# Editing a nanobody against dihydroorotate dehydrogenase

The target is dihydroorotate dehydrogenase from Alphaproteobacteria.

Target sequence: MNYIYKICPADIWAKAEENGVFSGAGIDLTDGFIHFSTQAQTAETLRLHFAGIAGLRLIQIDADAIDIIWEESRGGQLFPHLYETLPLTKVVAVFDLPLDDDGVHILPDMLGA

Starting nanobody, numbered sequentially along the chain: QVQLVESGGGLVQPGGSLRLSCAASGFTFSKNWMTWVRQAPGKGPEWIATIWASGTALYDDSTKGRFTISRDNAKNTLYLQMTSLKPEDTALYYCAKDKDGIYIVRSTEFLYRGPGTQVTVSS

Here is the predicted structure of the unmutated complex.
């Protein structure tokens, strides 16, 4: 399994679940594609773009189950991008992303497995 | 407090039909995806089907085409329509929701589930 991750506000994700499809959040809508992260990239993405923000979900997808395009972004690294909507039937798991006492997001333990 | 109460189980002949219901309370049912799980005597739990808030559904391959998951968000009720029942469908059937902020599709782990309703398929 080649897992990739979307960080999404809970209210936006709830609407995607009501609609049966996720069409993007925040800069996805501006850029015209859905931004994902690898497992290794997720912590930095949270720190750089979501620091201290509560009410987030982490959505796990199998990159091999959808048409992912890997493109260079921050730091010259390749990031997974989706140039279409994400059907909910492609979701592997959803996790809460709570904050610790220092305002740092706590990643689910099972991502390390 | 989350409560899930299953009903509609019983004794049925092979080839018969049953409709299971699950009354839900203590959470916002209409926004939660919901799951049916079953457990036969002496076996581990088995995921059957999941339905999203939208009504989109996924099914385990062994029951696909015979079982239909559905929901009535106005009544906070989850359903499982079972047809063409076989002796191997004999099990305790549970409705379930996510637990501890973890929701894994096609899994029986990290679920809050009710006490279950018994389905027995026998001649």
């Amino acid at each position: 399994m080649n897992y990739i991750y979307k960080i999404c506000p809970a209210d936006i994700w709830a609407k995607a679940e009501e609609n049966g499809v996720f069409s993007g959040a925040g800069i996805d809508l501006t850029d015209g594609f859905i931004h994902f992260s690898t497992q290794a990239q997720t912590a930095e993405t949270l720190r750089l773009h979501f620091a201290g923000i509560a009410g987030l979900r982490l959505i796990q997808i199998d990159a091999d189950a959808i048409d992912i395009i890997w493109e260079e972004s921050r730091g010259g690294q390749l990031f997974p991008h989706l140039y279409e909507t994400l059907p909910l039937t492609k979701v592997v798991a959803v996790f809460d992303l709570p904050l610790d006492d220092d305002g740092v997001h706590i990643l689910p333990d099972m991502l390390g497995a | 407090q989350v409560q899930l109460v299953e009903s509609g189980g019983g004794l049925v002949q092979p080839g018969g039909s049953l409709r299971l219901s699950c009354a839900a309370s203590g959470f916002t049912f209409s926004k939660n995806w919901m799951t049916w799980v079953r457990q036969a005597p002496g076996k581990g739990p088995e995921w059957i089907a999941t339905i999203w808030a939208s009504g989109t559904a996924l099914y385990d391959d062994s029951t696909k085409g015979r079982f239909t998951i559905s929901r009535d968000n106005a009544k906070n009720t989850l359903y499982l329509q079972m047809t063409s029942l076989k002796p191997e469908d004999t099990a305790l059937y549970y409705c379930a929701k996510d637990k501890d902020g973890i929701y894994i599709v096609r899994s029986t782990e990290f679920l809050y589930r009710g006490p279950g309703t018994q389905v027995t398929v026998s001649s």

All structures and binding changes here are computed predictions, unconfirmed by measurement.

## Threonine for Ala53, isoleucine for Gly101

The binder's Ala53 rests against target Glu18, and its Gly101 shares a backbone hydrogen bond with target Asp96. Does threonine in place of Ala53, with isoleucine in place of Gly101, enhance predicted affinity?

No, predicted affinity is greatly diminished, and the starting nanobody remains the working design. No reliable bound arrangement emerges. Isoleucine may restrict a backbone that needs glycine's flexibility, though either edit could be responsible.

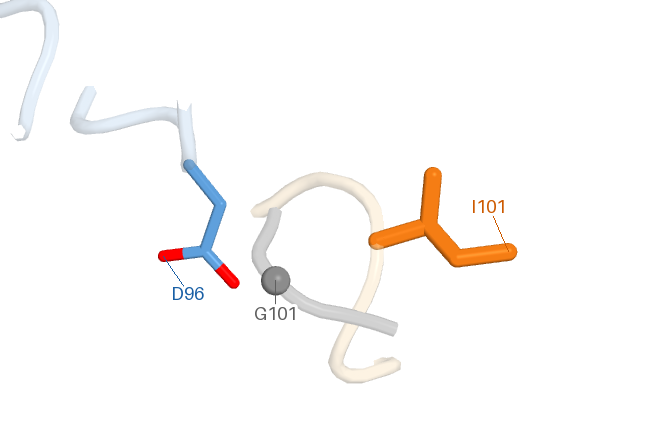
Isoleucine in place of Gly101 near target Asp96, with the old residue gray, the new orange and the target blue. The close-ups each come from a single predicted structure, whose polar contacts are dashed; some don't hold up in repeat predictions, and the text doesn't count them.

## Asparagine for Lys31, lysine for Trp52

The binder's Lys31 grazes target Glu17 and Glu18, while its Trp52 lies against target Glu17 and Leu88. Is it true that asparagine in place of Lys31 and lysine in place of Trp52 would favor binding?

No, they are predicted to disfavor it strongly and are dropped. The binder's placement is uncertain. A positive charge near glutamate may be a poor substitute for tryptophan's broad ring.

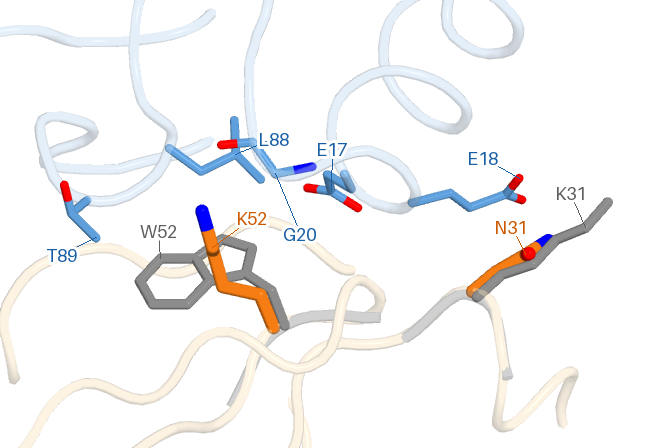
Lysine for Trp52 and asparagine for Lys31, overlaid on the earlier pose near target Glu17, Glu18 and Leu88.

## Leucine for Trp52, phenylalanine for Leu58

In the binder's CDR2 loop, Trp52 meets target Glu17 and Leu88, and Leu58 meets target Thr89. Does leucine in place of Trp52, with phenylalanine in place of Leu58, favor or disfavor binding?

The pair heavily disfavors modelled binding and is set aside. The complex is too uncertain to inspect, but a ring added nearby may not replace the surface that tryptophan supplies.

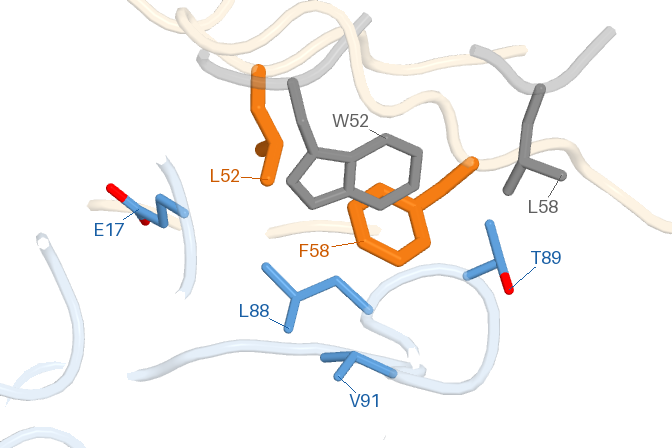
Leucine for Trp52 and phenylalanine for Leu58, with target Glu17, Leu88, Thr89 and Val91.

## Glutamate for Lys31, tyrosine for Phe110

The binder's Lys31 only brushes target Glu17 and Glu18, and its Phe110 has no consistent target contact. How do glutamate in place of Lys31 and tyrosine in place of Phe110 change binding?

They erode predicted binding, so neither is kept. No dependable structure shows why, although the new negative charge could repel the two target glutamates.

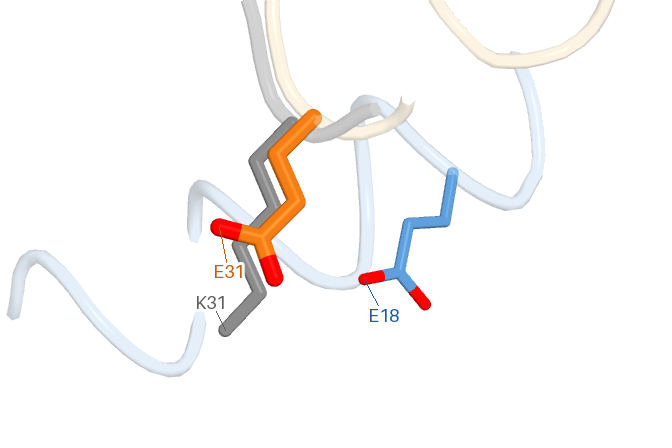
Glutamate in place of Lys31, beside target Glu18.

## Phenylalanine for Trp52, arginine for Phe110

The binder's Trp52 leans on target Glu17 and Leu88, whereas its Phe110 lacks a steady partner. With phenylalanine in place of Trp52 and arginine in place of Phe110, is it true that the design binds less tightly?

Yes, it is predicted to bind far less tightly and is discarded. Its contacts are unclear. Perhaps even an aromatic ring must be tryptophan-sized here, though the arginine may also contribute.

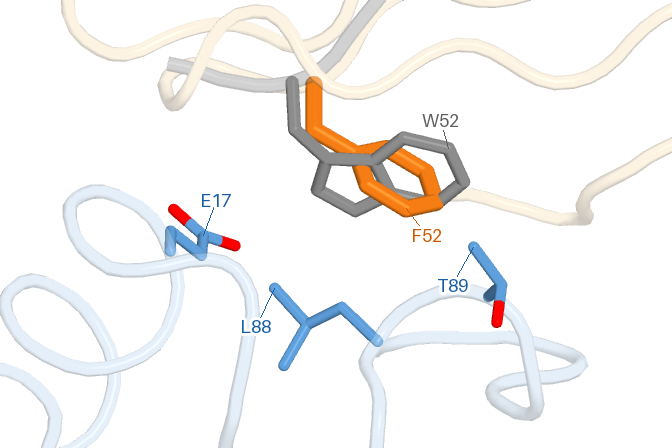
Phenylalanine in place of Trp52, with target Glu17, Leu88 and Thr89.

## Valine for Ile102, aspartate for Leu111

In the binder's CDR3 loop, Ile102 sits against target Phe95, while Leu111 makes no lasting target contact. Could valine in place of Ile102 and aspartate in place of Leu111 give a tighter hold?

Yes, the predicted hold is tighter, and both edits enter the working design. Val102 touches target Phe95 and Asp96, while Asp111 has no steady contact. The binder's Ser54 and Tyr103 gain hydrogen bonds to target Glu17, and its Gly101 backbone switches from target Asp96 to Arg57. Binder Trp33 loses contact with target Val94, as does binder Ile104 with target Met110. The smaller valine may let the loop settle differently, but neither edit can be credited alone.

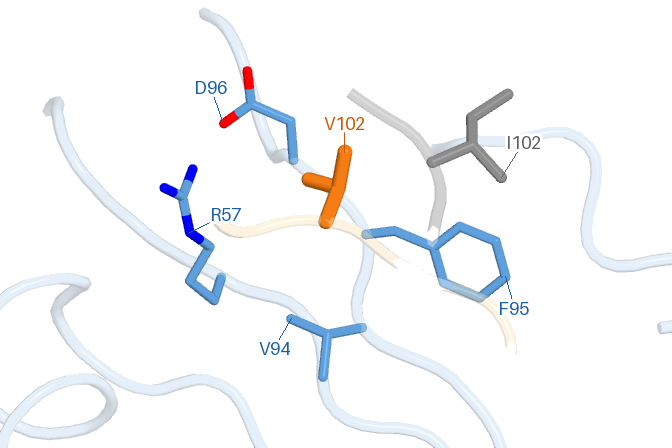
Valine in place of Ile102 near target Arg57, Val94, Phe95 and Asp96, with the old binder overlaid on the new pose.

## Leucine for Ala53, tyrosine for Gly101

The binder's Ala53 now grazes target Glu17, and its Gly101 backbone hydrogen-bonds to target Arg57. Does leucine in place of Ala53, with tyrosine in place of Gly101, enhance affinity over the working design?

No, computed affinity falls sharply, and both are dropped. Leu53 meets target Glu18, and Tyr101 lies against target Arg57 without the backbone bond. Target Glu17 loses its contact with binder Trp52 and a hydrogen bond from binder Ser54, suggesting that the added bulk displaces CDR2.

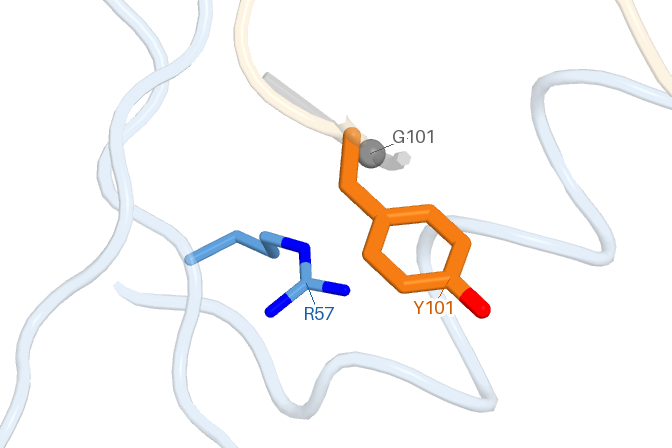
Tyrosine in place of Gly101, beside target Arg57.

## Aspartate for Gly101, phenylalanine for Tyr103

The binder's Gly101 bonds to target Arg57. Its Tyr103 hydrogen-bonds to target Trp13 and Glu17 and pairs backbones with target Val94. Is it true that aspartate in place of Gly101 and phenylalanine in place of Tyr103 would favor binding?

No, they strongly disfavor predicted binding and are not kept. The binder cannot be placed reliably. Phenylalanine lacks tyrosine's hydrogen-bonding hydroxyl, and aspartate may strain the loop despite a charge that complements arginine.

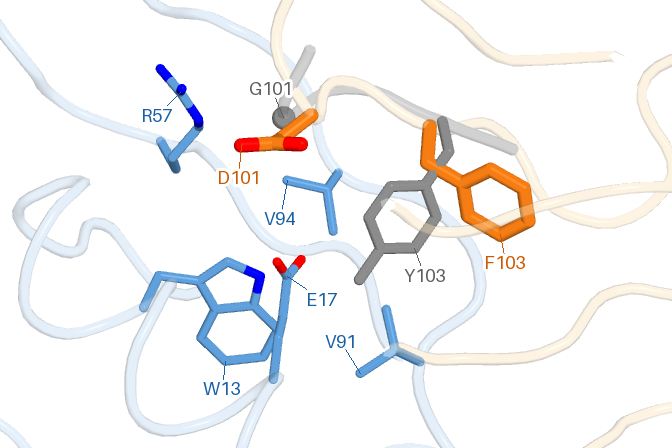
Phenylalanine for Tyr103 and aspartate for Gly101, with target Trp13, Glu17, Arg57 and Val94.

## Proline for Ala53, asparagine for Glu109

The binder's Ala53 just reaches target Glu17, and its Glu109 has no regular target contact. Does proline in place of Ala53, with asparagine in place of Glu109, favor or disfavor binding?

The pair favors predicted binding and joins the working design. Pro53 nestles against Glu17 and Glu18 on a target helix, while Asn109 finds no steady partner. Proline's compact ring may add contact and stiffen CDR2, though removing the charge at 109 could also help.

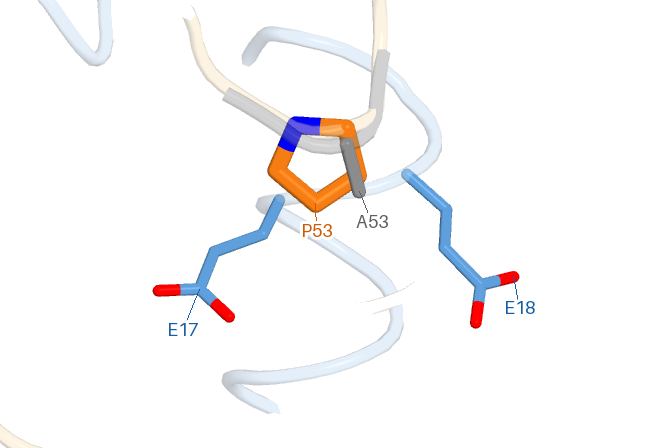
Proline in place of Ala53, with target Glu17 and Glu18.

## Histidine for Ser54, leucine for Tyr103

The binder's Ser54 shares a backbone hydrogen bond with target Glu17 and touches Glu18. Its Tyr103 bridges target Trp13, Glu17 and Val94. How do histidine in place of Ser54 and leucine in place of Tyr103 change binding?

They severely erode modelled binding, so the working design stands. The new contacts are uncertain. Histidine may crowd the helix, and leucine cannot make tyrosine's side-chain hydrogen bonds.

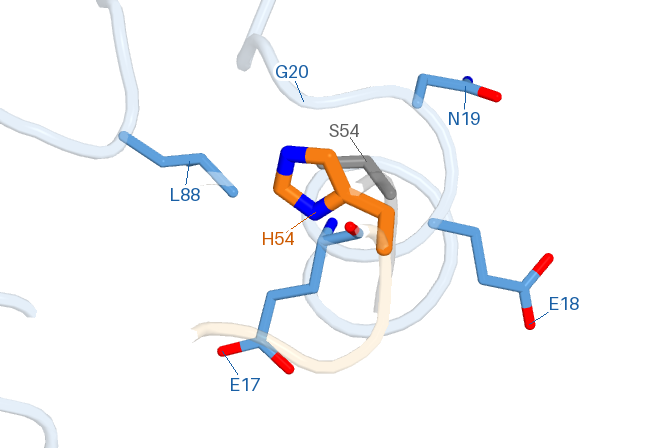
Histidine in place of Ser54, with target Glu17, Glu18, Asn19, Gly20 and Leu88.

## Isoleucine for Leu58, proline for Tyr103

The binder's Leu58 touches target Thr89, and its Tyr103 bonds to target Trp13, Glu17 and the Val94 backbone. With isoleucine in place of Leu58 and proline in place of Tyr103, is it true that binding is weaker?

Yes, it is expected to be much weaker, and the edits are dropped. No trustworthy complex emerges. Proline lacks both the aromatic ring and a backbone amide hydrogen, so it probably disrupts pairing with the target strand.

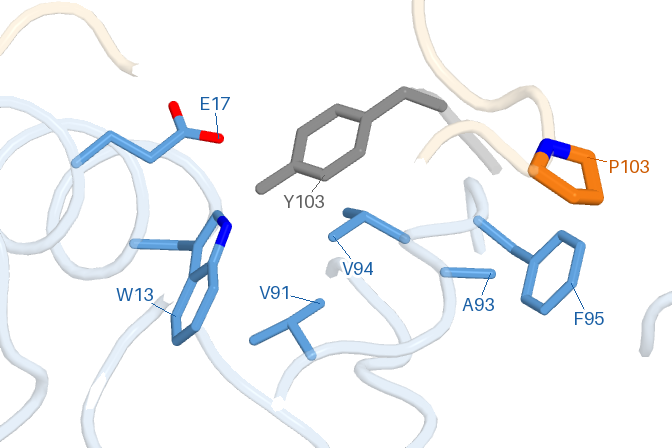
Proline in place of Tyr103, overlaid on the earlier pose near target Trp13, Glu17 and Val94.

## Histidine for Lys31, tryptophan for Gly101

The binder's Lys31 skims target Glu18, and its Gly101 backbone bonds to target Arg57. Could histidine in place of Lys31 and tryptophan in place of Gly101 tighten the hold?

No, the computed hold is far looser, and neither stays. His31 lightly touches target Glu17 and Glu18. Trp101 rests on target Arg57 without the hydrogen bond, and binder Val102 loses its fit against target Val94. The large ring may shift CDR3 out of position.

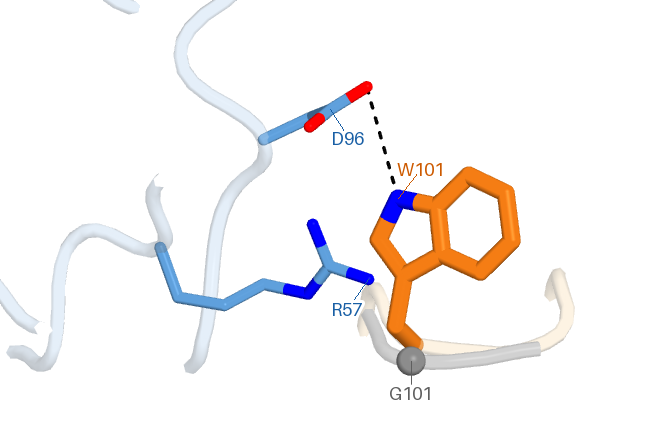
Tryptophan in place of Gly101, with target Arg57 and Asp96.

## Aspartate for Ser54, isoleucine for Val105

The binder's Ser54 meets target Glu17 and Glu18, while its Val105 touches and pairs backbones with target Val92. Does aspartate in place of Ser54, with isoleucine in place of Val105, enhance affinity?

No, predicted affinity is much diminished, and the design is discarded. Its geometry is unresolved. Aspartate could repel the helix's glutamates, and isoleucine could crowd the strand pairing.

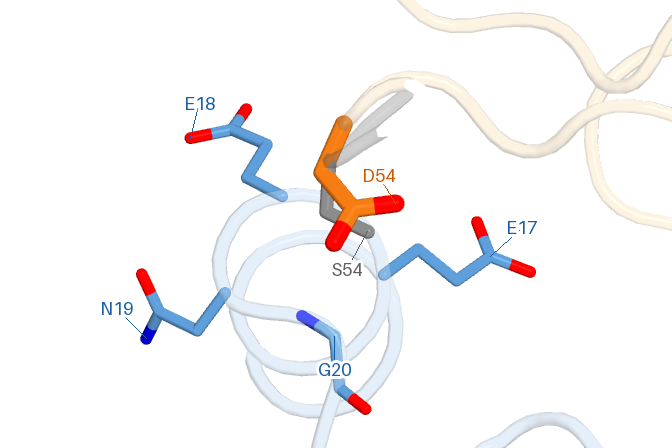
Aspartate in place of Ser54, with target Glu17, Glu18, Asn19 and Gly20.

## Lysine for Gly101, arginine for Val102

The binder's Gly101 bonds to target Arg57, and its Val102 lies along target Val94, Phe95 and Asp96. Is it true that lysine in place of Gly101 and arginine in place of Val102 would favor binding?

No, they are predicted to disfavor it and are left out. Both new residues only brush those partners, and binder Tyr103 no longer sits snugly against target Glu17. Long, positive side chains may fit poorly beside target Arg57.

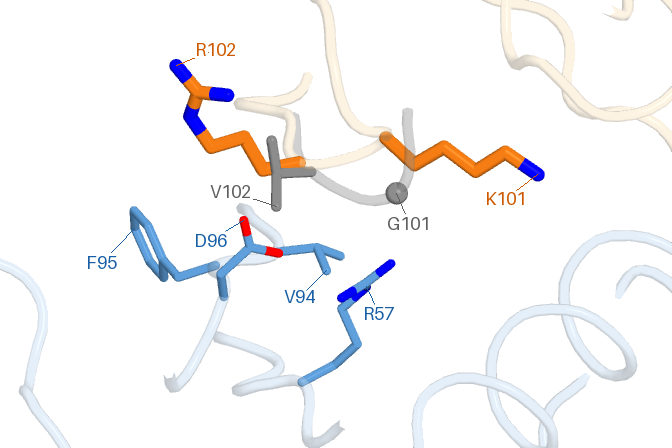
Arginine for Val102 and lysine for Gly101, with target Arg57, Val94, Phe95 and Asp96.

## Serine for Thr56, tyrosine for Gly101

The binder's Thr56 grazes target Gly20 and Thr89, and its Gly101 bonds to target Arg57. Does serine in place of Thr56, with tyrosine in place of Gly101, favor or disfavor binding?

The pair greatly disfavors computed binding and is dropped. Ser56 keeps the light contacts, while Tyr101 leans on target Arg57 without the bond. Binder Trp52 gains contact with target Thr89, but binder Val102 slips from target Val94, and binder Tyr103 loses its bond to target Trp13 and its packing against Glu17. Bulk at 101 again seems to unsettle its neighbors.

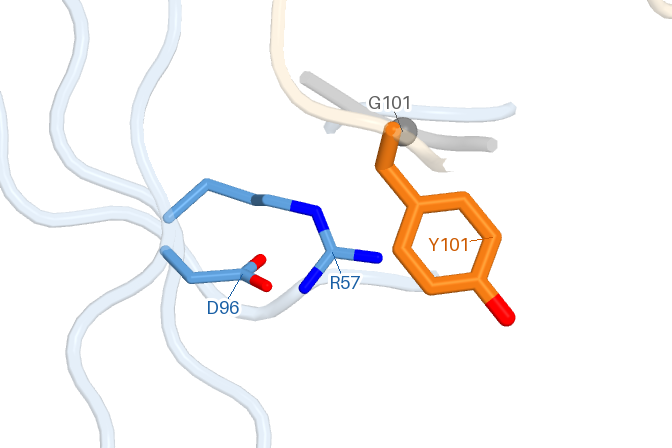
Tyrosine in place of Gly101, with target Arg57 and Asp96.

## Leucine for Trp52, alanine for Lys99

The binder's Trp52 spans target Glu17 and Leu88, while its Lys99 has no stable target contact. How do leucine in place of Trp52 and alanine in place of Lys99 change binding?

They sharply erode predicted binding, leaving the working design unchanged. No convincing placement appears. The loss of tryptophan's surface is a likely cause, given the other designs that replace it.

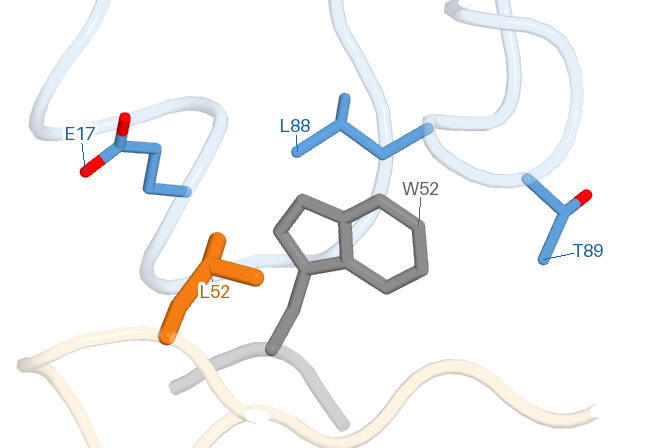
Leucine in place of Trp52, with target Glu17, Leu88 and Thr89.

## Valine for Leu58, methionine for Ile104

The binder's Leu58 contacts target Thr89, and its Ile104 contacts target Ala93. With valine in place of Leu58 and methionine in place of Ile104, is it true that the design binds less tightly?

Yes, modelled binding is far weaker, and neither edit is kept. Val58 still meets target Thr89, and Met104 reaches target Phe95 as well as Ala93. However, binder Trp52 loses target Glu17, binder Val102 loses target Val94, and binder Tyr103 loses its bond to target Trp13. These modest shape changes may disturb the fit of both loops.

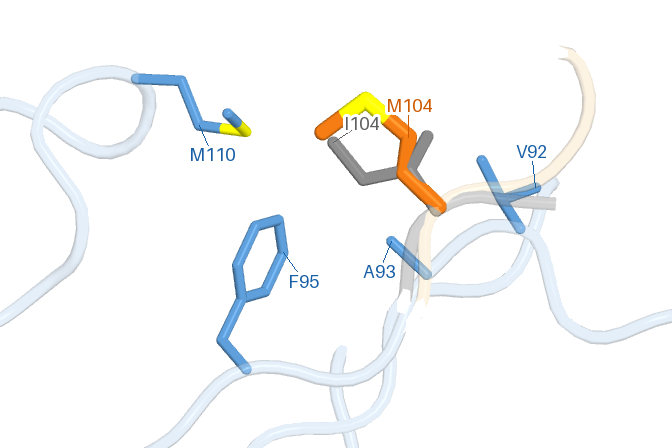
Methionine in place of Ile104, with target Val92, Ala93, Phe95 and Met110.

## Leucine for Trp52, isoleucine for Val102

The binder's Trp52 touches target Glu17 and Leu88, and its Val102 touches target Val94, Phe95 and Asp96. Could leucine in place of Trp52 and isoleucine in place of Val102 give a tighter hold?

No, the expected hold is much looser, and both are dropped. The contacts cannot be read reliably. Losing tryptophan probably matters, and returning to isoleucine may add to the cost.

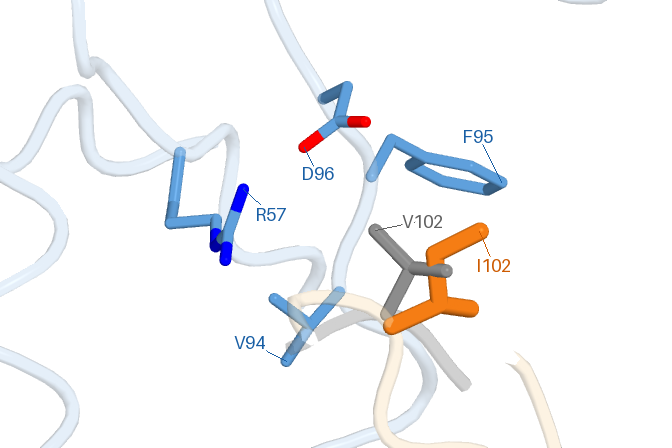
Isoleucine in place of Val102, overlaid on the earlier pose near target Arg57, Val94, Phe95 and Asp96.

## What does this target want from a binder?

The best design overall carries Pro53, Val102, Asn109 and Asp111. Its predicted binding is far better than the starting nanobody's, with moderate confidence in the modelled interface.

Final sequence: QVQLVESGGGLVQPGGSLRLSCAASGFTFSKNWMTWVRQAPGKGPEWIATIWPSGTALYDDSTKGRFTISRDNAKNTLYLQMTSLKPEDTALYYCAKDKDGVYIVRSTNFDYRGPGTQVTVSS

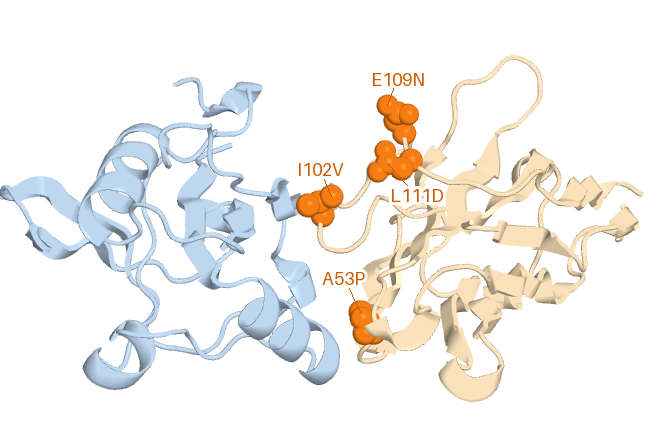
The whole final complex, with the target pale blue, the binder pale orange and side chains that differ from the start as orange spheres.

The predictions favor a CDR3 that pairs its backbone with the target strand from Val92 to Asp96. On the binder, that means glycine at 101 bonding to target Arg57, and compact, branched hydrophobic residues in Val102, Ile104 and Val105. Tyrosine at 103 links the strand to target Trp13 and Glu17.

In CDR2, they favor broad Trp52 against target Glu17 and Leu88, compact Pro53 and small, neutral Ser54 beside the acidic helix, and Leu58 against target Thr89. Because edits come in pairs, each preference is an inference, and the contacts do not explain any contribution from binder Asn109 or Asp111.

The predictions argue against shrinking Trp52, adding a side chain at 101, replacing Tyr103, or bringing negative charge near target Glu17 and Glu18. They also disfavor gaining a local contact at the expense of the existing hydrogen bonds and packing across both loops.